Side-chain replacements in a minibinder against a DUF4440 protein

The target is a bacterial DUF4440 domain-containing protein.

Target sequence: MTIAMLRSLAACGLLWMAAAASSSAIAQASPPATPVPAARASDVSSLDAIMAAVYDVISGPKGRKRDWNRLRSLFVPGARLIAVHTGKDGVNTARVMSVEDYIQAAGPFLEGEGFFERETHRVIDRYGDIVQVFSTYESRHAASDEKPFQRGINSFQLMYDGHRWWVVTIYWQGERPDRPIPRRYGG

Starting binder sequence: MDENEKRFYKAAKEIMDYLEKVLEKGKDKPMNDLKFEELIFKLGYYSNKKPEFFEFFDIISNTENYSSKEMYEKGKEFIEKHEEFKEFFKELK

Backbone model:
């Protein structure tokens, strides 16, 4: 360690120096970061794969338990799933959920009613290892239903970490009769 | 009335019954329990069908501005003013 490095640590104060010196020993004894369940490699190998995995994991017939560990494995720690609703005055509200909040709130509905959601259109903006996707979806209670019971747009933010794809955030809004999905989004 | 409209009204009835139960126990407070969140999530999925459906949803999901009593009272007022709601809620007793 050079004298310059030692001065920088000393400039951070004595308490910081003790913490920094103990960091190597603490890292060996420190509890692991809150783990995300291991992902299937095929779910996270590409943008297309992770997008498909999100839609697939929430889909299933009435009475089927979803693989919630699979869902958890797709999202970065601290990710959010956010439902956006427009009120009568045009004021939007956001229901901000953790992955665990989403599982708890949505699970009974998805499993109790049957729920199949699929992408019908996608618009992508990409820079390096970050991507945003406007993903137009349709939702059905049975896969064989001729008409969806709803449509909307899932706005995904995703990243590639050098090894796999991750979902950072999804927020979405359902289509309203007075605000049809625009043609450029597959409306 | 199609199947999704029936699902909306059944979910709406379920929430109004739940709010009534909460008030019978003397709990005029912000709604933030897990059962209420489940019911709201369900209602939200059916509320895009008609303008009056998302208007009702907007009232019943407004946990930031309405207590359980205000929410229940505004929900009842809405039902009374909307003939299809009023008719369906009589049928669902």

All structures and binding outcomes here are computed predictions, not measurements.

1. Binder Glu37, in helix 2, forms a salt bridge with target Arg95. True or false: leucine in place of Glu37 weakens binding to the target. Result: True, predicted binding is weaker, and the starting design stays. The mutant has no reliably modelled position on the target, so its contacts cannot be read. Leucine cannot pair with arginine's charge, which may matter in this particular design.

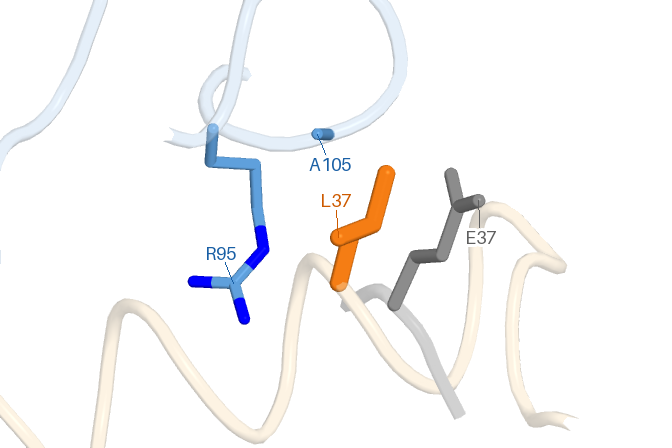
Leucine (orange) in place of binder Glu37 (gray), with target Arg95 and Ala105 in blue. The close-ups each come from a single predicted structure, whose polar contacts are dashed; some don't hold up in repeat predictions, and the text doesn't count them.

2. Binder Phe54, in helix 3, rests against target Arg176. Would tyrosine in its place hurt how the binder sticks to the target? Result: No, it is predicted to help, and this mutant becomes the best design so far. Tyr54 still lies against Arg176 and also makes a hydrogen bond to it. The likely advantage is that tyrosine keeps the aromatic ring while offering a hydroxyl to a polar neighbor.

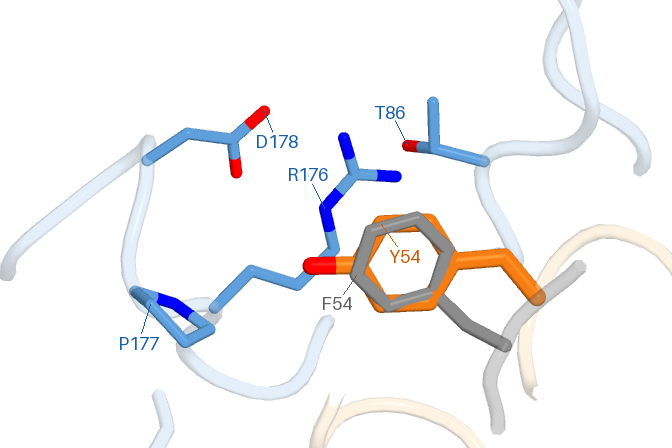
Tyrosine in place of binder Phe54, with target Thr86, Arg176, Pro177 and Asp178.

3. Binder Tyr45, in helix 2, touches target Phe109, Phe115, Phe149 and Gln150. With glutamine in its place, would the complex be more or less stable? Result: More stable, by prediction, and the replacement is kept. Gln45 touches only Phe109 among those rings, but it makes a hydrogen bond to Gln150, and binder Ile40 now meets target Arg95. These gains may outweigh the lost aromatic packing in this setting.

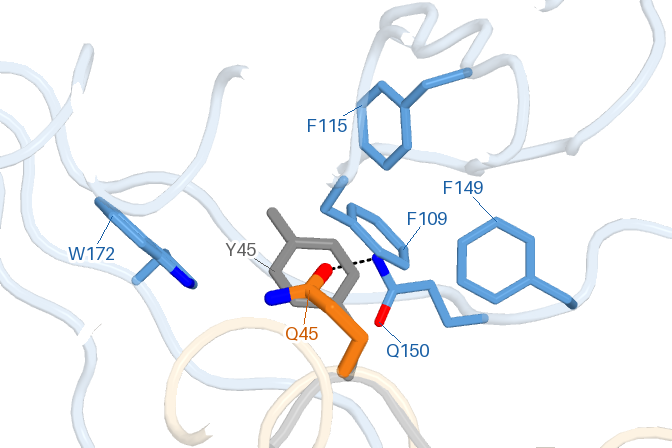
Glutamine in place of binder Tyr45, with target Phe109, Phe115, Phe149, Gln150 and Trp172.

4. Binder Glu38, in helix 2, lies against target Pro108. True or false: glutamine in place of Glu38 makes a weaker binder. Result: False, modelled binding is stronger, and Gln38 is carried forward with Tyr54 and Gln45. It makes a hydrogen bond to the backbone of target Gln104 and touches Ala105 as well as Pro108. The binder shifts, and its Glu55 loses a salt bridge to target Lys88. The gain plausibly comes from the amide, which can donate a hydrogen bond to a backbone carbonyl as charged glutamate cannot.

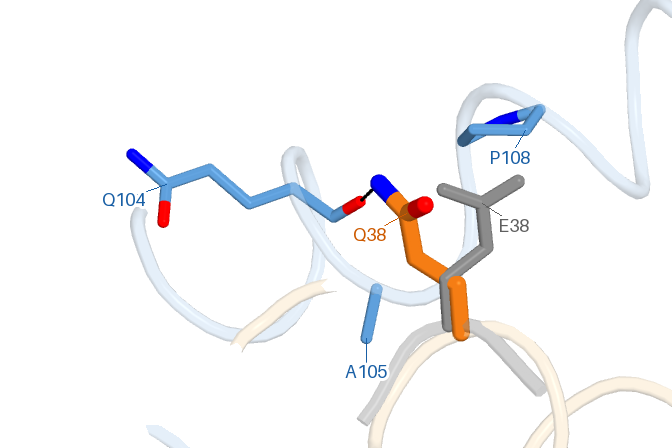
Glutamine in place of binder Glu38, with target Gln104, Ala105 and Pro108.

5. In the best design so far, binder Glu37 still pairs with target Arg95. Would leucine in place of Glu37 hurt binding now? Result: No, the prediction shows no real effect, and Glu37 stays. The binder repositions, with Leu37 only grazing target Leu9 and Arg95. Since the same replacement fares worse in the starting design, the changes made since may have reduced the reliance on this salt bridge.

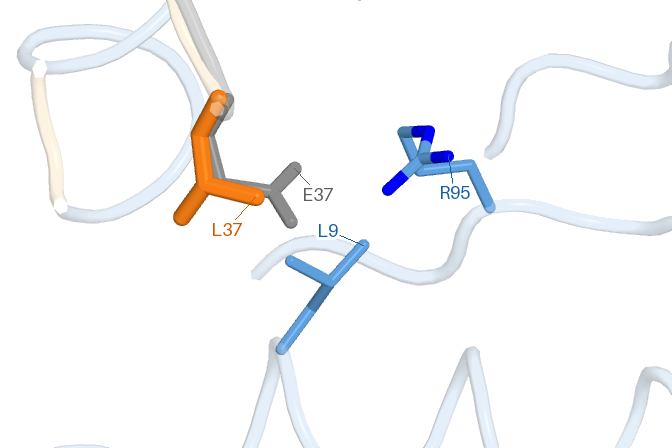
Leucine in place of binder Glu37, with target Leu9 and Arg95.

6. Binder Phe57, in helix 3, sits against target His85. If lysine took its place, would the complex be more or less stable? Result: About equally stable in the model, so Phe57 stays. Lys57 hardly reaches His85, the binder moves, and its Asp58 loses contact with target Gly87. These helix 3 contacts therefore seem to contribute little.

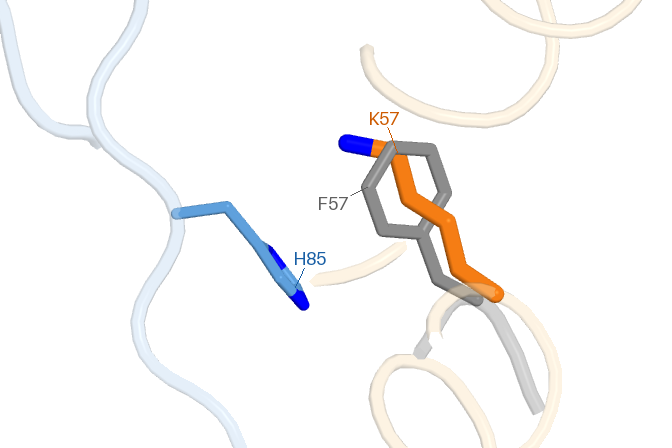
Lysine in place of binder Phe57, with target His85.

7. Binder Arg7, in helix 1, contacts target His141. True or false: leucine in place of Arg7 weakens binding. Result: False; predicted binding barely changes, and Arg7 is retained. The binder settles differently, and the shorter leucine only brushes His141. Neither arginine's reach nor its charge appears essential here.

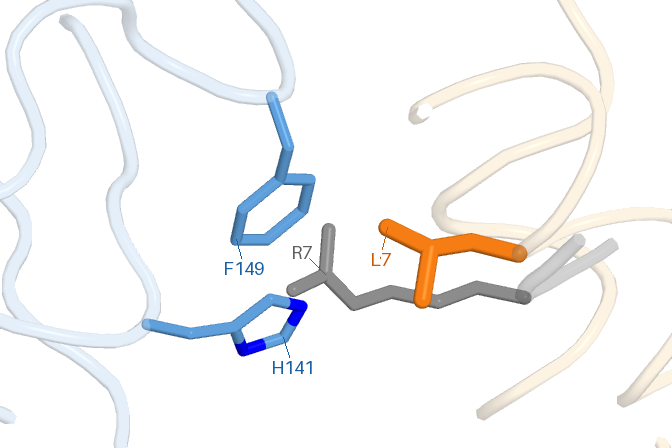
Leucine in place of binder Arg7, with target His141 and Phe149.

8. Binder Gln45 touches target Phe109 and makes a hydrogen bond to Gln150. Would putting tyrosine back in its place hurt the binder's hold? Result: No, little effect is expected, and Gln45 stays. The binder shifts, and tyrosine again lies against target Phe109, Phe115, Phe149 and Gln150, without the hydrogen bond. Glutamine's earlier advantage thus seems to depend on context: with binder Gln38 present, broad aromatic packing serves about as well.

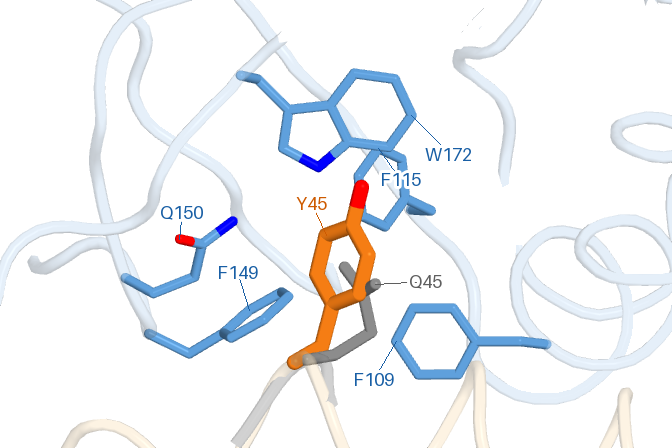
Tyrosine in place of binder Gln45, with target Phe109, Phe115, Phe149, Gln150 and Trp172.

9. Binder Gln38 makes a hydrogen bond to the backbone of target Gln104 and touches Ala105 and Pro108. With lysine in its place, would the complex be more or less stable? Result: Less stable, as computed, so Gln38 stays. Lys38 keeps the contacts with Ala105 and Pro108 but lacks the hydrogen bond. Glutamate and lysine, opposite in charge, both miss that bond and both fare worse than glutamine, which suggests that the neutral amide is what counts.

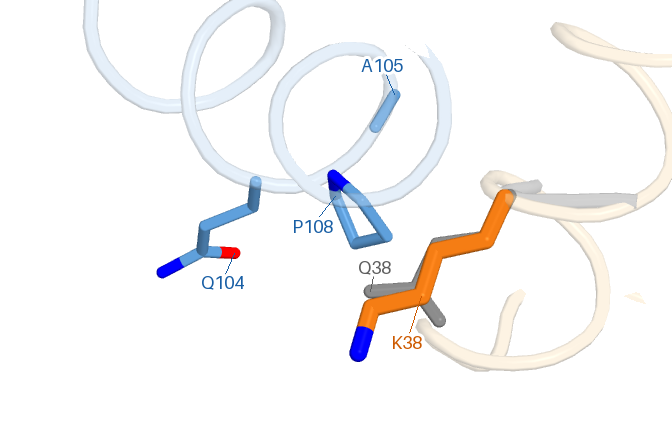
Lysine in place of binder Gln38, with target Gln104, Ala105 and Pro108.

10. Binder Lys42, in helix 2, rests on target Phe109 and forms a salt bridge with Glu113. True or false: asparagine in place of Lys42 makes a weaker binder. Result: False; modelled binding is about the same, and Lys42 remains. Asn42 touches Phe109 but gives up the salt bridge. The binder moves and its Arg7 pairs with target Glu113 instead, which may make up for the loss.

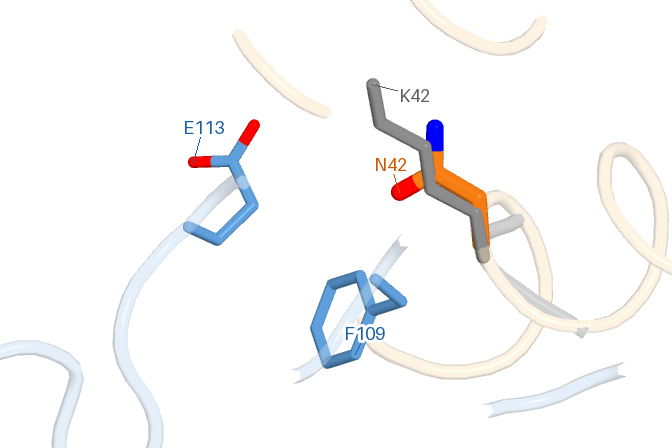
Asparagine in place of binder Lys42, with target Phe109 and Glu113.

11. Binder Phe57 presents its ring to target His85. Would aspartate in place of Phe57 hurt how the binder sticks? Result: No, it is predicted to make no real difference, and Phe57 stays. The small, acidic Asp57 also contacts His85. With aromatic, positive and negative side chains all faring alike, this position appears to have little chemical preference.

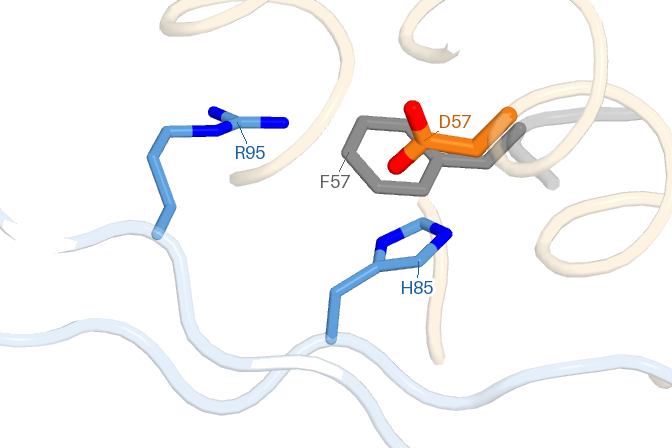
Aspartate in place of binder Phe57, with target His85 and Arg95.

12. In the best design so far, binder Lys49, in helix 2, makes a hydrogen bond to the backbone of target Phe149. If leucine took its place, would the complex be more or less stable? Result: More stable in the prediction, and Leu49 is carried forward. The binder shifts, the hydrogen bond is gone, and leucine makes only glancing contact with target Phe149 and Pro177. These contacts do not explain the improvement.

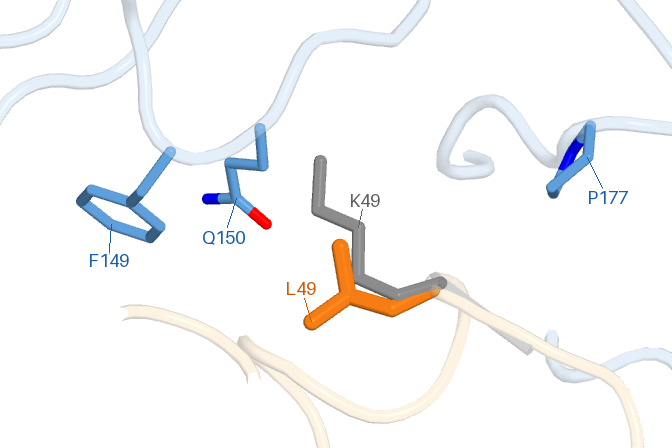
Leucine in place of binder Lys49, with target Phe149, Gln150 and Pro177.

13. Binder Gly44, in helix 2, has no consistent contact with the target. True or false: serine in place of Gly44 weakens binding. Result: False; computed binding hardly moves, and Gly44 stays. Serine finds no lasting partner on the target either, so its small hydroxyl side chain seems to be tolerated without adding anything.

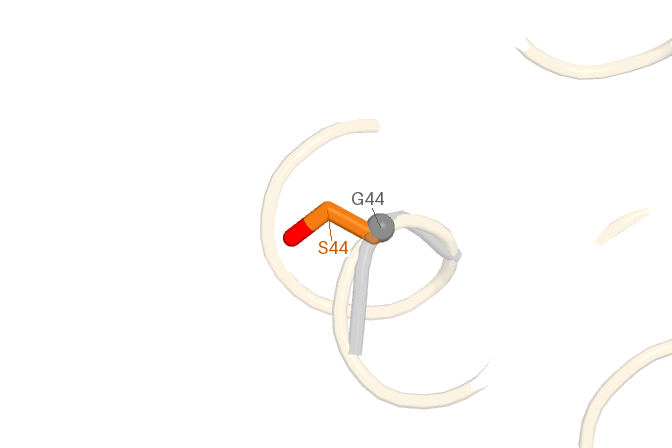
Serine in place of binder Gly44, with no target residue near enough to be drawn.

14. Binder Leu23, in helix 1, makes no lasting contact with the target. Would isoleucine in its place hurt binding? Result: No, no real effect is expected, and Leu23 is retained. Ile23 likewise stays out of the interface, and exchanging two similar hydrophobic side chains there probably leaves the binding surface much as it is.

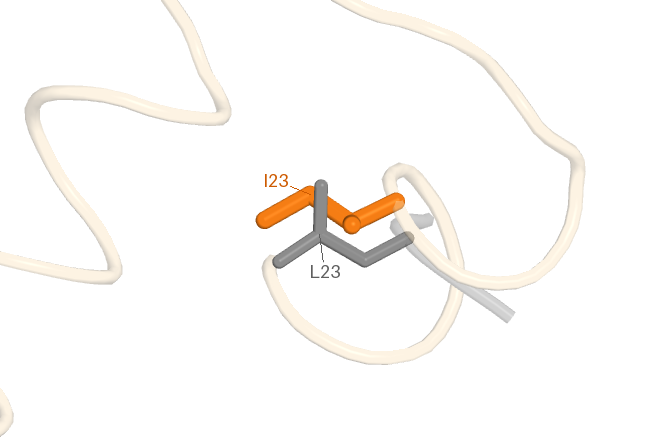
Isoleucine in place of binder Leu23, with no target residue close enough to show.

15. Binder Tyr46, in helix 2, lies against target Phe109, His141 and Phe149 and makes a hydrogen bond to His141. With phenylalanine in its place, would the complex be more or less stable? Result: Less stable, by prediction, so Tyr46 stays. Phe46 touches the same residues but cannot make the hydrogen bond. The binder shifts, its Asn4 forms a hydrogen bond to target His141, and its Arg7 takes over from Lys42 in pairing with target Glu113. The tyrosine hydroxyl likely anchors the ring in a way these substitute contacts cannot match.

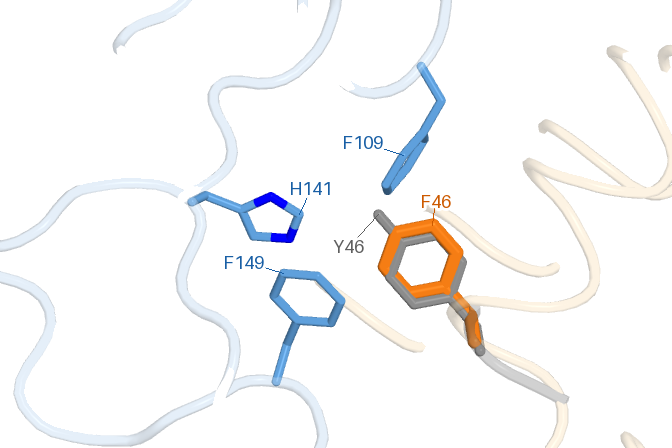
Phenylalanine in place of binder Tyr46, with target Phe109, His141 and Phe149.

16. Binder Leu34, in helix 2, touches target Gln104. True or false: glutamate in place of Leu34 makes a weaker binder. Result: False; predicted binding is nearly unchanged, and Leu34 stays. Glu34 still lies against Gln104 and adds a backbone hydrogen bond with it. An extra hydrogen bond need not help, perhaps because it only replaces one made with water.

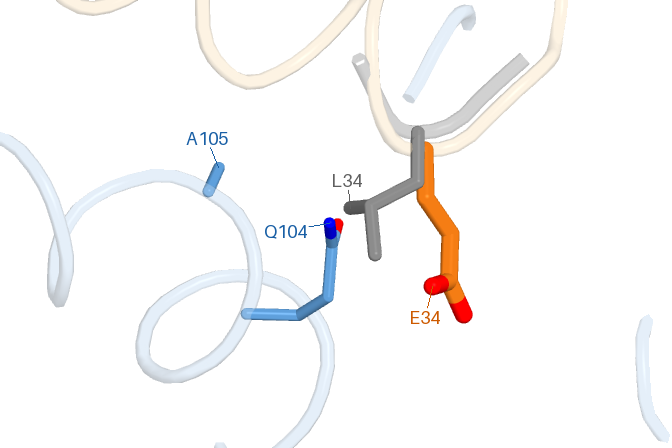
Glutamate in place of binder Leu34, with target Gln104 and Ala105.

The best design overall is mutant 12, with glutamine in place of both Glu38 and Tyr45, leucine in place of Lys49 and tyrosine in place of Phe54. It is predicted to bind far better than the starting design, and its interface is modelled with confidence.

Final binder sequence: MDENEKRFYKAAKEIMDYLEKVLEKGKDKPMNDLKFEQLIFKLGQYSNLKPEFYEFFDIISNTENYSSKEMYEKGKEFIEKHEEFKEFFKELK

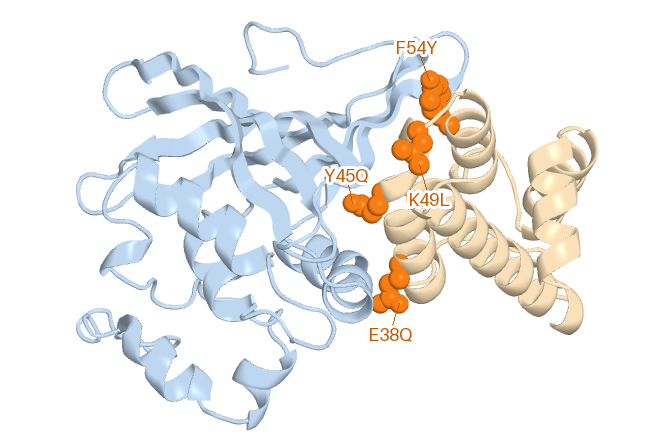
The whole final complex, with the target in pale blue, the binder in pale orange and the side chains that differ from the start as orange spheres.

The predictions favor a binder whose helix 2 carries most of the interface, combining aromatic packing around target Phe109 with well-placed hydrogen bonds. The clearest preferences are glutamine at binder position 38, reaching the backbone of target Gln104, and tyrosine at 46, bonding to target His141. Binder Phe41 lies against target Tyr102, Ala105, Ala106 and Phe109 and looks central, though no mutant tests it.

Tyrosine is favored over phenylalanine at binder position 54, beside target Arg176, although in the final model the hydrogen bond to that arginine comes from binder Asn48. Leucine is favored over lysine at 49, for unclear reasons. Glutamine at 45 and glutamate at 37, which meet target Gln150 and Arg95 respectively, each show an advantage in one setting and none in another. Binder positions 7, 23, 34, 42, 44 and 57 tolerate the replacements tried. The predictions argue against glutamate or lysine at 38, against removing the hydroxyl at 46, and against giving up the salt bridge at 37 in an otherwise unimproved interface.